User: The target is an ArsR/SmtB family transcription factor from Actinomycetes.

Target sequence: MPDPIDGVFAALADPTRRAILARLATGDATAGELAADFPISAQAVSKHLNVLETAGLIVRTREAQRRWCRIVPAQVRSVADWASQYERLWEERYDALDDYLGRLQQQQPKPQEEP

Starting nanobody, numbered sequentially along the chain: QVKLQESGGGLVQPGESLTLSCAVSVRLSDFNAMGWYRQAPGKQREMVASIFFGGIELYLDSVKGRFTVSRDNTKNTVKLQMNSLKPEDTAIYYCNAREFYRGGRTDYWGQGTQVTVSS

Predicted complex (target, then binder):
């Protein structure tokens, strides 16, 4: 059974799609506005948006006579959640630094104890 | 008031290199995208290379592998390294910065610098 996050990673493996998401993080946009913001054809924008929508990274909503594209923050969070399982690699290094600094503090006070 | 000032344009022979530089009067982090556009006579302005937030770089297909955009946040400058220049690269090159919002964007433009590649 495919891992649901596989689709998210596949969708994010393209720099244009990542740039489209970054643009949408600042506010909703129509497909036409995205085509004007990026150096690609309107057809190419439509294909990228379909990939992002299929991965659940965007939704399209109709408001008045405009079709807005909107980023889905919860789906973007799935990448952060996946990455967080590796945070211990950084924590182990910080823990070692913390231990070192603690030892320095315990050893520090002797020669400069001035009244 | 945001000011963008380009430098580094000039006349070169095919195959030569130029570096364009853009001095920005405010912090680069104030913008969502920064980069370079160009306009040849009788043509529409087109994006050449841009850096989007997160460090994502996008390039016009015809310059990929020859041009490199970069930024220096401490010096508030954006640069375009142009290698292997061709006569079709002849244009006025403009520095651009963008702020995005729902349904729109604000563009800030420099005055432009001429790049001419002799034929």
């Amino acid at each position: 059974m495919p891992d649901p996050i596989d689709g998210v990673f596949a969708a994010l493996a393209d720099p244009t799609r990542r740039a489209i998401l970054a643009r949408l993080a600042t506010g909703d946009a129509t497909a036409g506005e995205l085509a004007a913001d990026f150096p690609i054809s309107a057809q190419a924008v439509s294909k990228h948006l379909n990939v992002l929508e299929t991965a659940g990274l965007i939704v399209r909503t109709r408001e008045a006579q405009r079709r807005w594209c909107r980023i889905v923050p919860a789906q973007v969070r799935s990448v952060a959640d996946w990455a967080s399982q590796y945070e211990r690699l950084w924590e182990e290094r910080y823990d070692a630094l913390d231990d070192y600094l603690g030892r320095l503090q315990q050893q520090q006070p002797k020669p400069q104890e001035e009244p | 008031q945001v000011k963008l000032q380009e430098s580094g344009g000039g006349l070169v022979q095919p195959g030569e290199s130029l570096t364009l530089s853009c001095a920005v009067s405010v912090r680069l982090s104030d913008f969502n995208a920064m980069g370079w556009y160009r306009q040849a006579p009788g043509k529409q302005r087109e994006m050449v290379a841009s850096i989007f937030f997160g460090g994502i770089e996008l390039y016009l297909d015809s310059v990929k592998g020859r041009f490199t955009v970069s930024r220096d946040n401490t010096k508030n400058t954006v640069k375009l390294q142009m290698n292997s220049l061709k006569p079709e690269d002849t244009a006025i090159y403009y520095c651009n910065a963008r702020e995005f919002y729902r349904g729109g964007r604000t563009d800030y433009w420099g005055q432009g610098t001429q790049v001419t590649v002799s034929s």

Expert: All structures and binding outcomes discussed here are computed, not measured.

User: For the first trial, summarise what I56->F/L58->I does to binding.

Expert: Predicted binding falls below that of the reference, the best design so far. In the binder's CDR2, I56 packs against target P15, R18 and A19, and L58 against P15, A19 and F38. F56 only grazes R18, and I58 only brushes T16 and P39, so the loss of hydrophobic packing probably explains the drop.

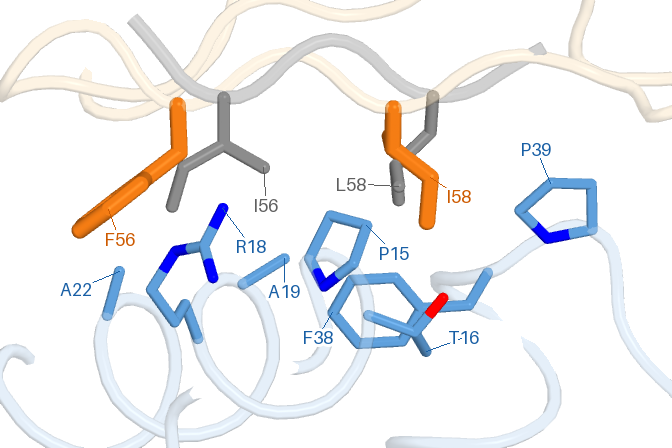
I56->F/L58->I near target P15, R18, A19 and F38, with old side chains gray, new ones orange and target residues blue. Dashes in these pictures mark polar contacts in a single prediction; the text follows the consensus of the predictions, so the two can differ.

User: With I56->F/Y101->F, would the binder hold the target more firmly?

Expert: No, less firmly, according to the prediction. F56 lies against target R18 and A22, giving up P15 and A19. In CDR3, F101 keeps the hydrogen bond to target R23, which uses the binder's backbone and needs no tyrosine hydroxyl. The visible change is therefore at 56.

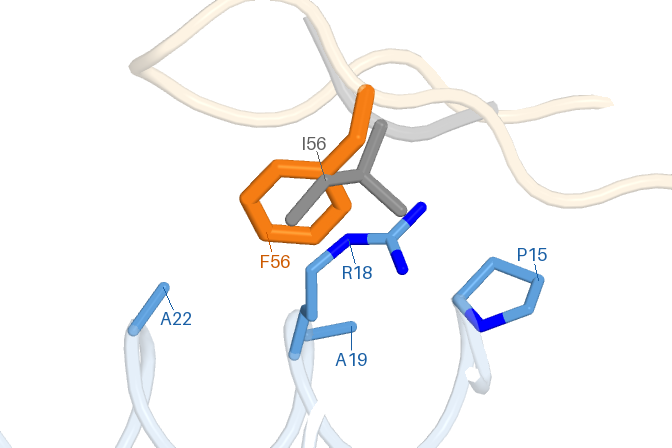
I56->F beside target P15, R18, A19 and A22.

User: Following L58->I/Y101->F, how does the binder compare with the reference?

Expert: It is predicted to bind comparably, and the reference stays. I58 retains target P15 and A19 while trading F38 for T16 and P39, and F101 still bonds to target R23. One set of packing contacts seems to substitute for another.

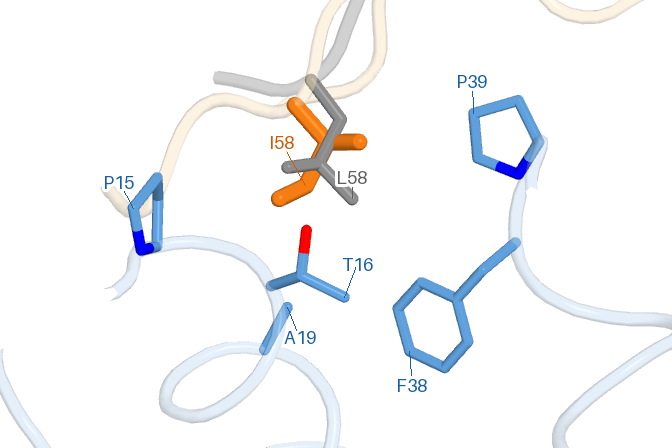
L58->I among target P15, T16, A19, F38 and P39.

User: Tell me if I56->F/R98->I compromises binding.

Expert: Yes, modelled binding is compromised. Of the three target residues I56 touches, F56 keeps only R18. In CDR3, isoleucine cannot replace the hydrogen bond from R98 to the backbone of target D37. Either loss could contribute.

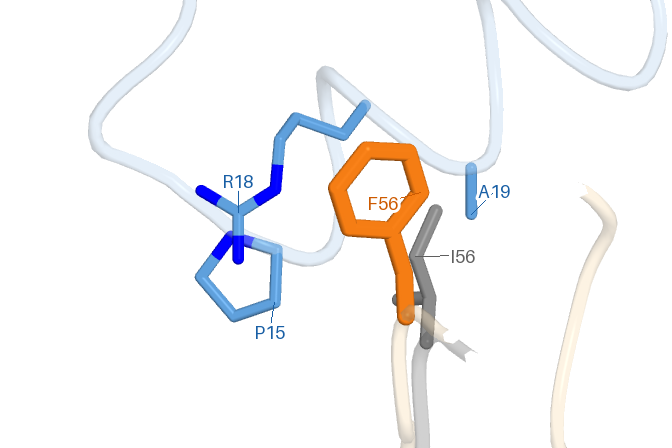
I56->F beside target P15, R18 and A19.

User: Rate F53->I/G104->W as positive, negative or null for affinity.

Expert: Strongly negative in the prediction, with no reliable bound arrangement. Binder F53 normally rests on target A22, while the backbone of binder G104 bonds to target R23. Removing the ring may cost packing, and tryptophan may crowd a loop suited to glycine.

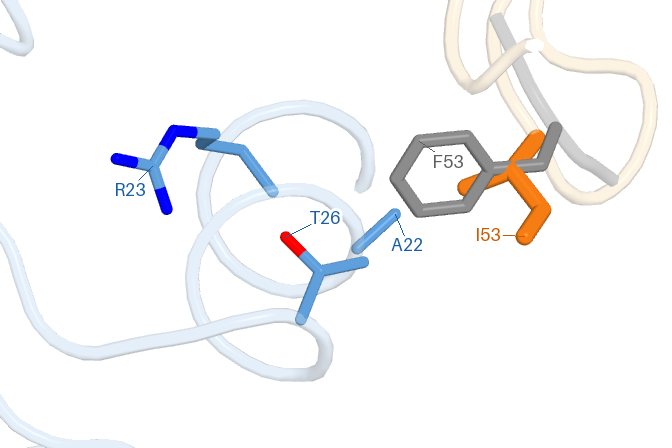
F53->I near target A22, R23 and T26.

User: Does the N32->Y/F100->Y variant lose affinity?

Expert: Yes, predicted affinity drops sharply, and the complex becomes too uncertain to read. N32, in CDR1, only skims target T26, whereas F100, in CDR3, packs against target R23, T26 and D37. An added hydroxyl may fit poorly there, though the larger residue at 32 could also be responsible.

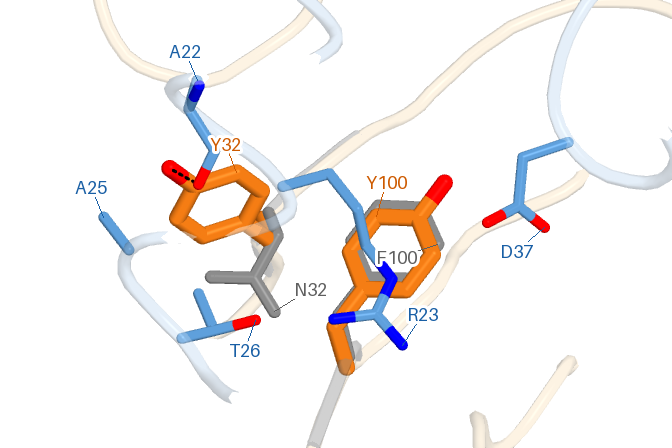
N32->Y/F100->Y near target R23, T26 and D37.

User: What is the consequence of N32->H/G103->R for binding?

Expert: Reduced predicted binding. H32 makes no lasting contact. R103 reaches target W68 but loses glycine's backbone-to-backbone hydrogen bond with target D28. Binder R102 also loses its packing and salt bridge with D28, and binder Y101 its bond to target R23. This suggests that the CDR3 loop is displaced.

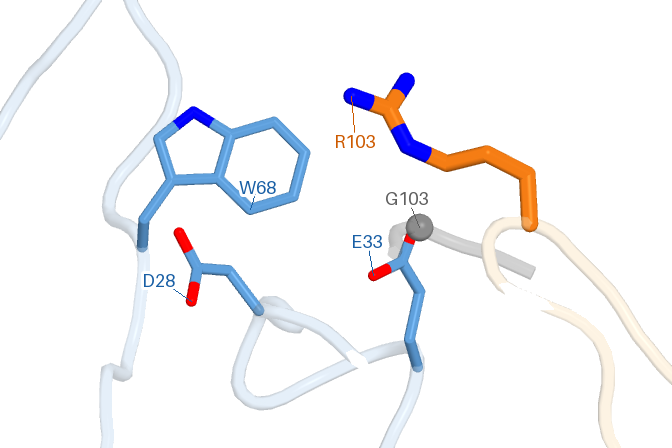
G103->R near target D28, E33 and W68.

User: Would G103->D/R105->K give a firmer hold?

Expert: No, the computed hold is far weaker, without a dependable pose. Aspartate puts negative charge at a position that bonds to the acidic target D28. Lysine keeps the charge of binder R105 but may not reproduce both its salt bridge with target D37 and its hydrogen bond to the backbone of target A36.

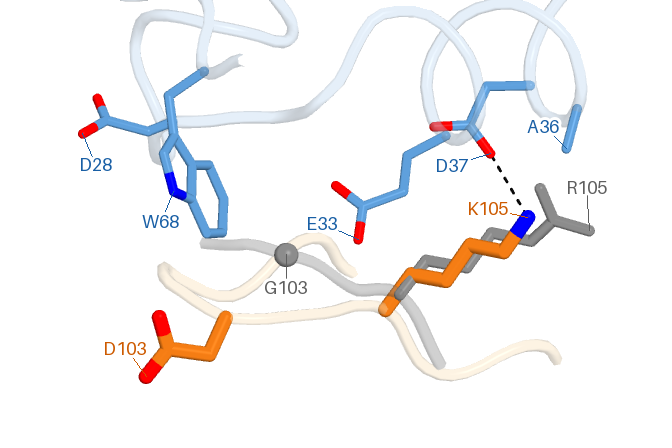
G103->D/R105->K near target D28, E33, A36 and D37.

User: How does F52->K/R105->M compare with the reference?

Expert: It is expected to bind far worse, and no convincing complex emerges. Lysine brings a charge to where binder F52 packs against the nonpolar target A19 and F38, while methionine cannot form the salt bridge to target D37. Either could be damaging.

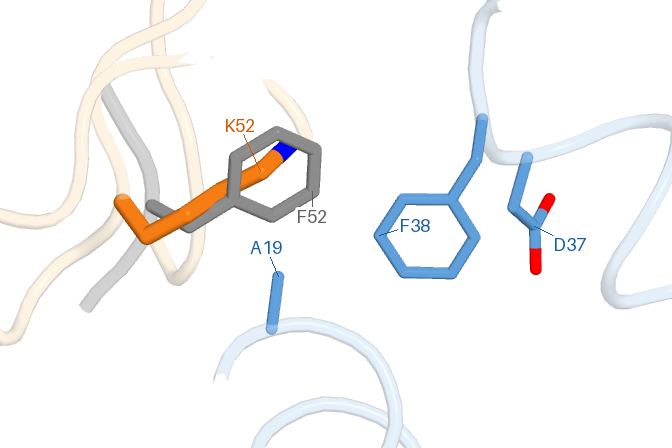
F52->K near target A19, D37 and F38, with the variant laid onto the earlier design's pose.

User: Tell me whether R98->F/F100->L harms binding.

Expert: Yes, severely in the prediction, which finds no trustworthy placement. Phenylalanine at 98 cannot hydrogen-bond to the backbone of target D37. Leucine at 100 remains hydrophobic, but may miss the flat ring's fit against target R23, T26 and D37.

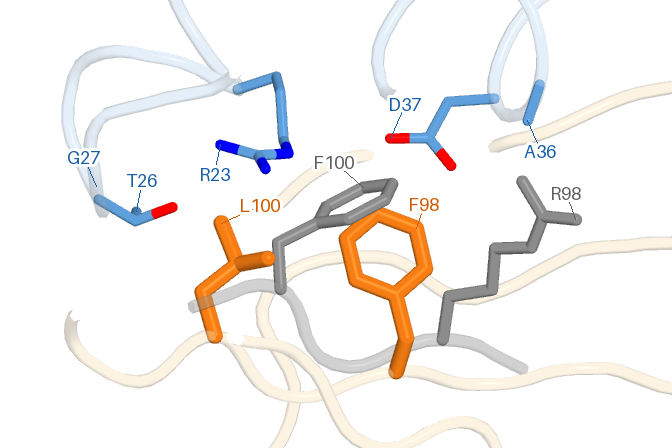
R98->F/F100->L near target R23, T26 and D37.

User: Is G55->S/I56->F positive, negative or null for affinity?

Expert: Positive, as modelled, so this becomes the reference. F56 now packs against target P15, T16 and A19, although binder F52 loses A19. Neither glycine nor serine at 55 makes steady contact. Earlier F56 variants all lost P15 and A19, so serine may help CDR2 position the ring, but neither substitution is tested alone.

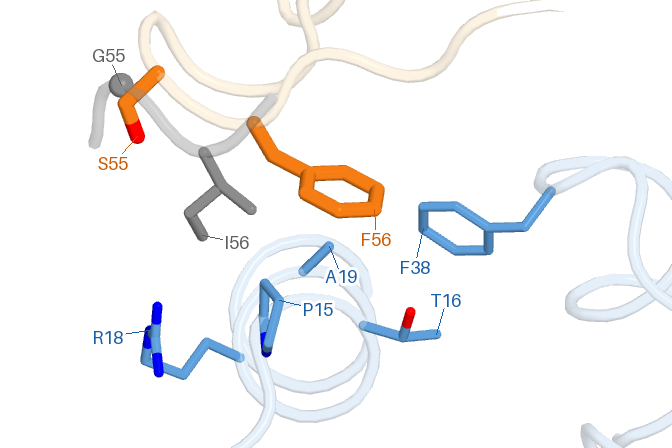
G55->S/I56->F near target P15, T16, R18, A19 and F38.

User: Does F53->S/G103->A cost affinity?

Expert: Yes, a great deal of predicted affinity, leaving no credible pose. In the new reference, binder F53 covers target A22, R23 and T26, a surface serine is too small to span. Alanine at 103 may also disturb the backbone shape that pairs with target D28.

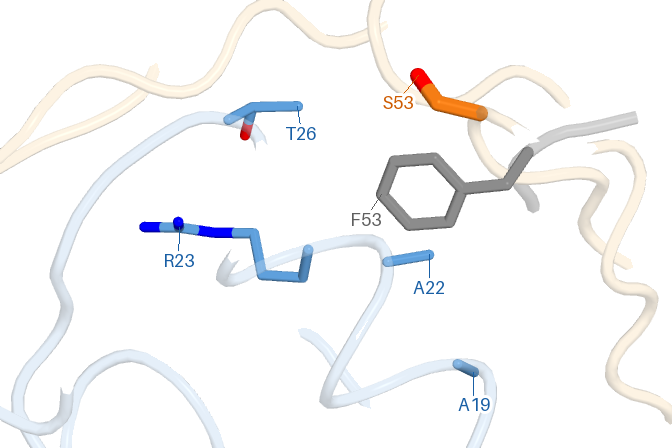
F53->S near target A19, A22, R23 and T26.

User: Summarise the effect of R98->S/F100->K on binding.

Expert: Predicted binding is greatly reduced, and the binder's placement is unresolved. Binder R98 only grazes target D37 in this reference, so suspicion falls more on K100, which replaces a well-packed ring with a positive charge near target R23. The pairing prevents a firm attribution.

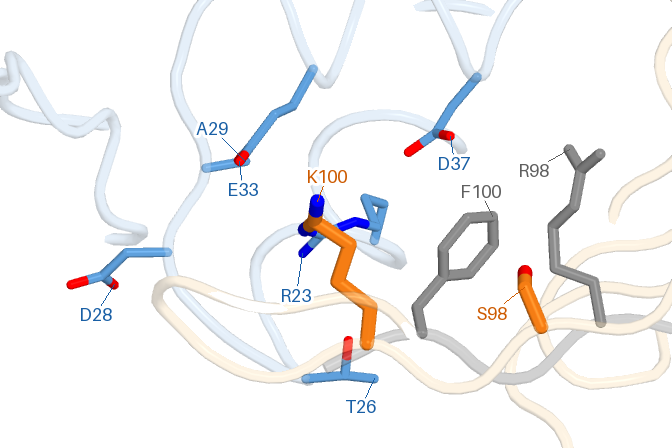
R98->S/F100->K near target R23, T26 and D37.

User: With L58->V/Y101->F, would the binder hold on more firmly?

Expert: Yes, more firmly in the prediction, and both substitutions join the reference. Binder L58 has no steady contact at this stage, while V58 lightly touches target F38 and P39. F101 preserves the backbone bond to target R23. Valine may sit better beside F56, but such small contact changes do not fully explain the gain.

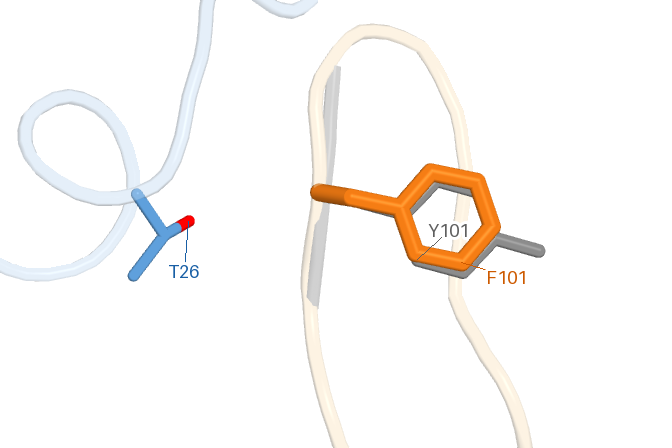
Y101->F near target T26.

User: After Y59->V/R98->I, where does the binder stand?

Expert: It is predicted to bind better and becomes the reference. Position 59, in CDR2, has no steady target contact before or after. I98 gives up the hydrogen bond to the backbone of target D37, while binder V58 settles against target F38. The benefit may be indirect, and that hydrogen bond appears dispensable here.

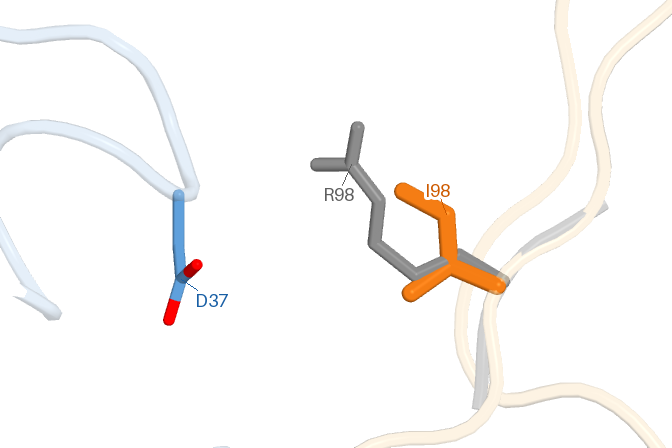
R98->I near target D37.

User: Tell me if F53->W/F101->H weakens binding.

Expert: Yes, computed binding is much weaker. W53 keeps target A22 and R23 but loses F38. Binder V58 shifts from target F38 to P39, and binder F52 loses target D37. H101 retains the backbone bond to target R23. The larger ring may unsettle CDR2 packing, though histidine could contribute too.

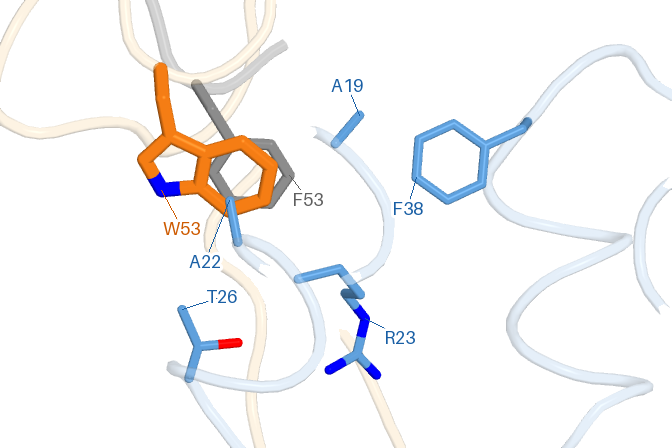
F53->W among target A19, A22, R23, T26 and F38.

User: Rate F52->Y/F53->D for affinity.

Expert: Strongly negative, by the prediction. Y52 stays against target F38 and hydrogen-bonds to the backbone of target D37, and binder V58 gains target P39. But D53 only brushes target A22 and T26, where phenylalanine packs against A22, R23 and F38. The new contacts apparently cannot offset that lost packing.

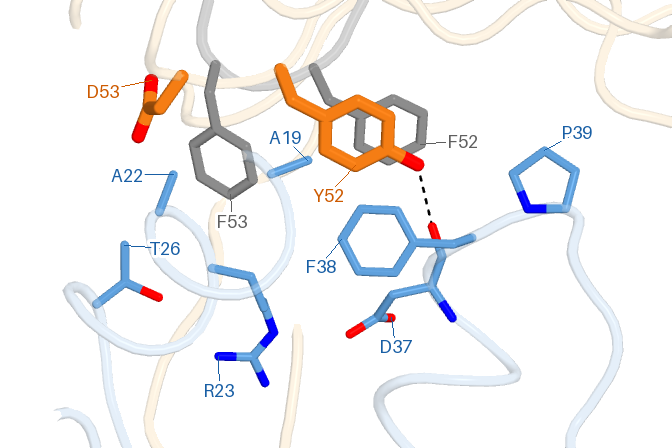
F52->Y/F53->D near target A22, R23, T26, D37, F38 and P39.

User: Which design is best overall?

Expert: The one carrying G55->S/I56->F/L58->V/Y59->V/R98->I/Y101->F. It is predicted to bind far better than the start, with a confidently modelled interface.

Final sequence: QVKLQESGGGLVQPGESLTLSCAVSVRLSDFNAMGWYRQAPGKQREMVASIFFGSFEVVLDSVKGRFTVSRDNTKNTVKLQMNSLKPEDTAIYYCNAIEFFRGGRTDYWGQGTQVTVSS

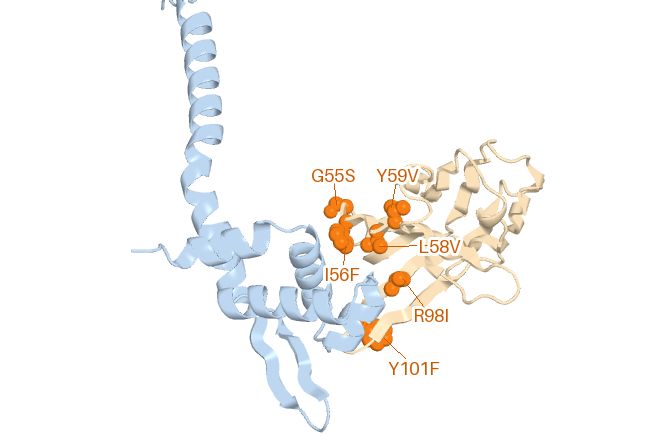
The whole final complex, with the target pale blue, the binder pale orange and side chains that differ from the start as orange spheres.

User: What does this target want from a binder?

Expert: The predictions favor hydrophobic packing over the target's helical surface at P15, T16, A19, A22 and F38 and the adjoining P39. The binder supplies it with phenylalanines at 52, 53 and 56, valine at 58 and framework M47. F56 is favored only in designs that also carry S55.

In CDR3, they favor F100 against target R23, T26 and D37, and backbone hydrogen bonds from 101 and G104 to target R23 and from G103 to target D28. Arginines meet the target's acids: R102 pairs with D28 and E63 and packs on W68, despite the nearby target R70, and R105 pairs with D37. Position 98 can do without arginine.

They argue against charged residues in place of the packing rings, and against replacing F53, F100, G103, G104 or R105. Every variant that changes one of these fares worse, though each carries two substitutions, so individual blame remains an inference.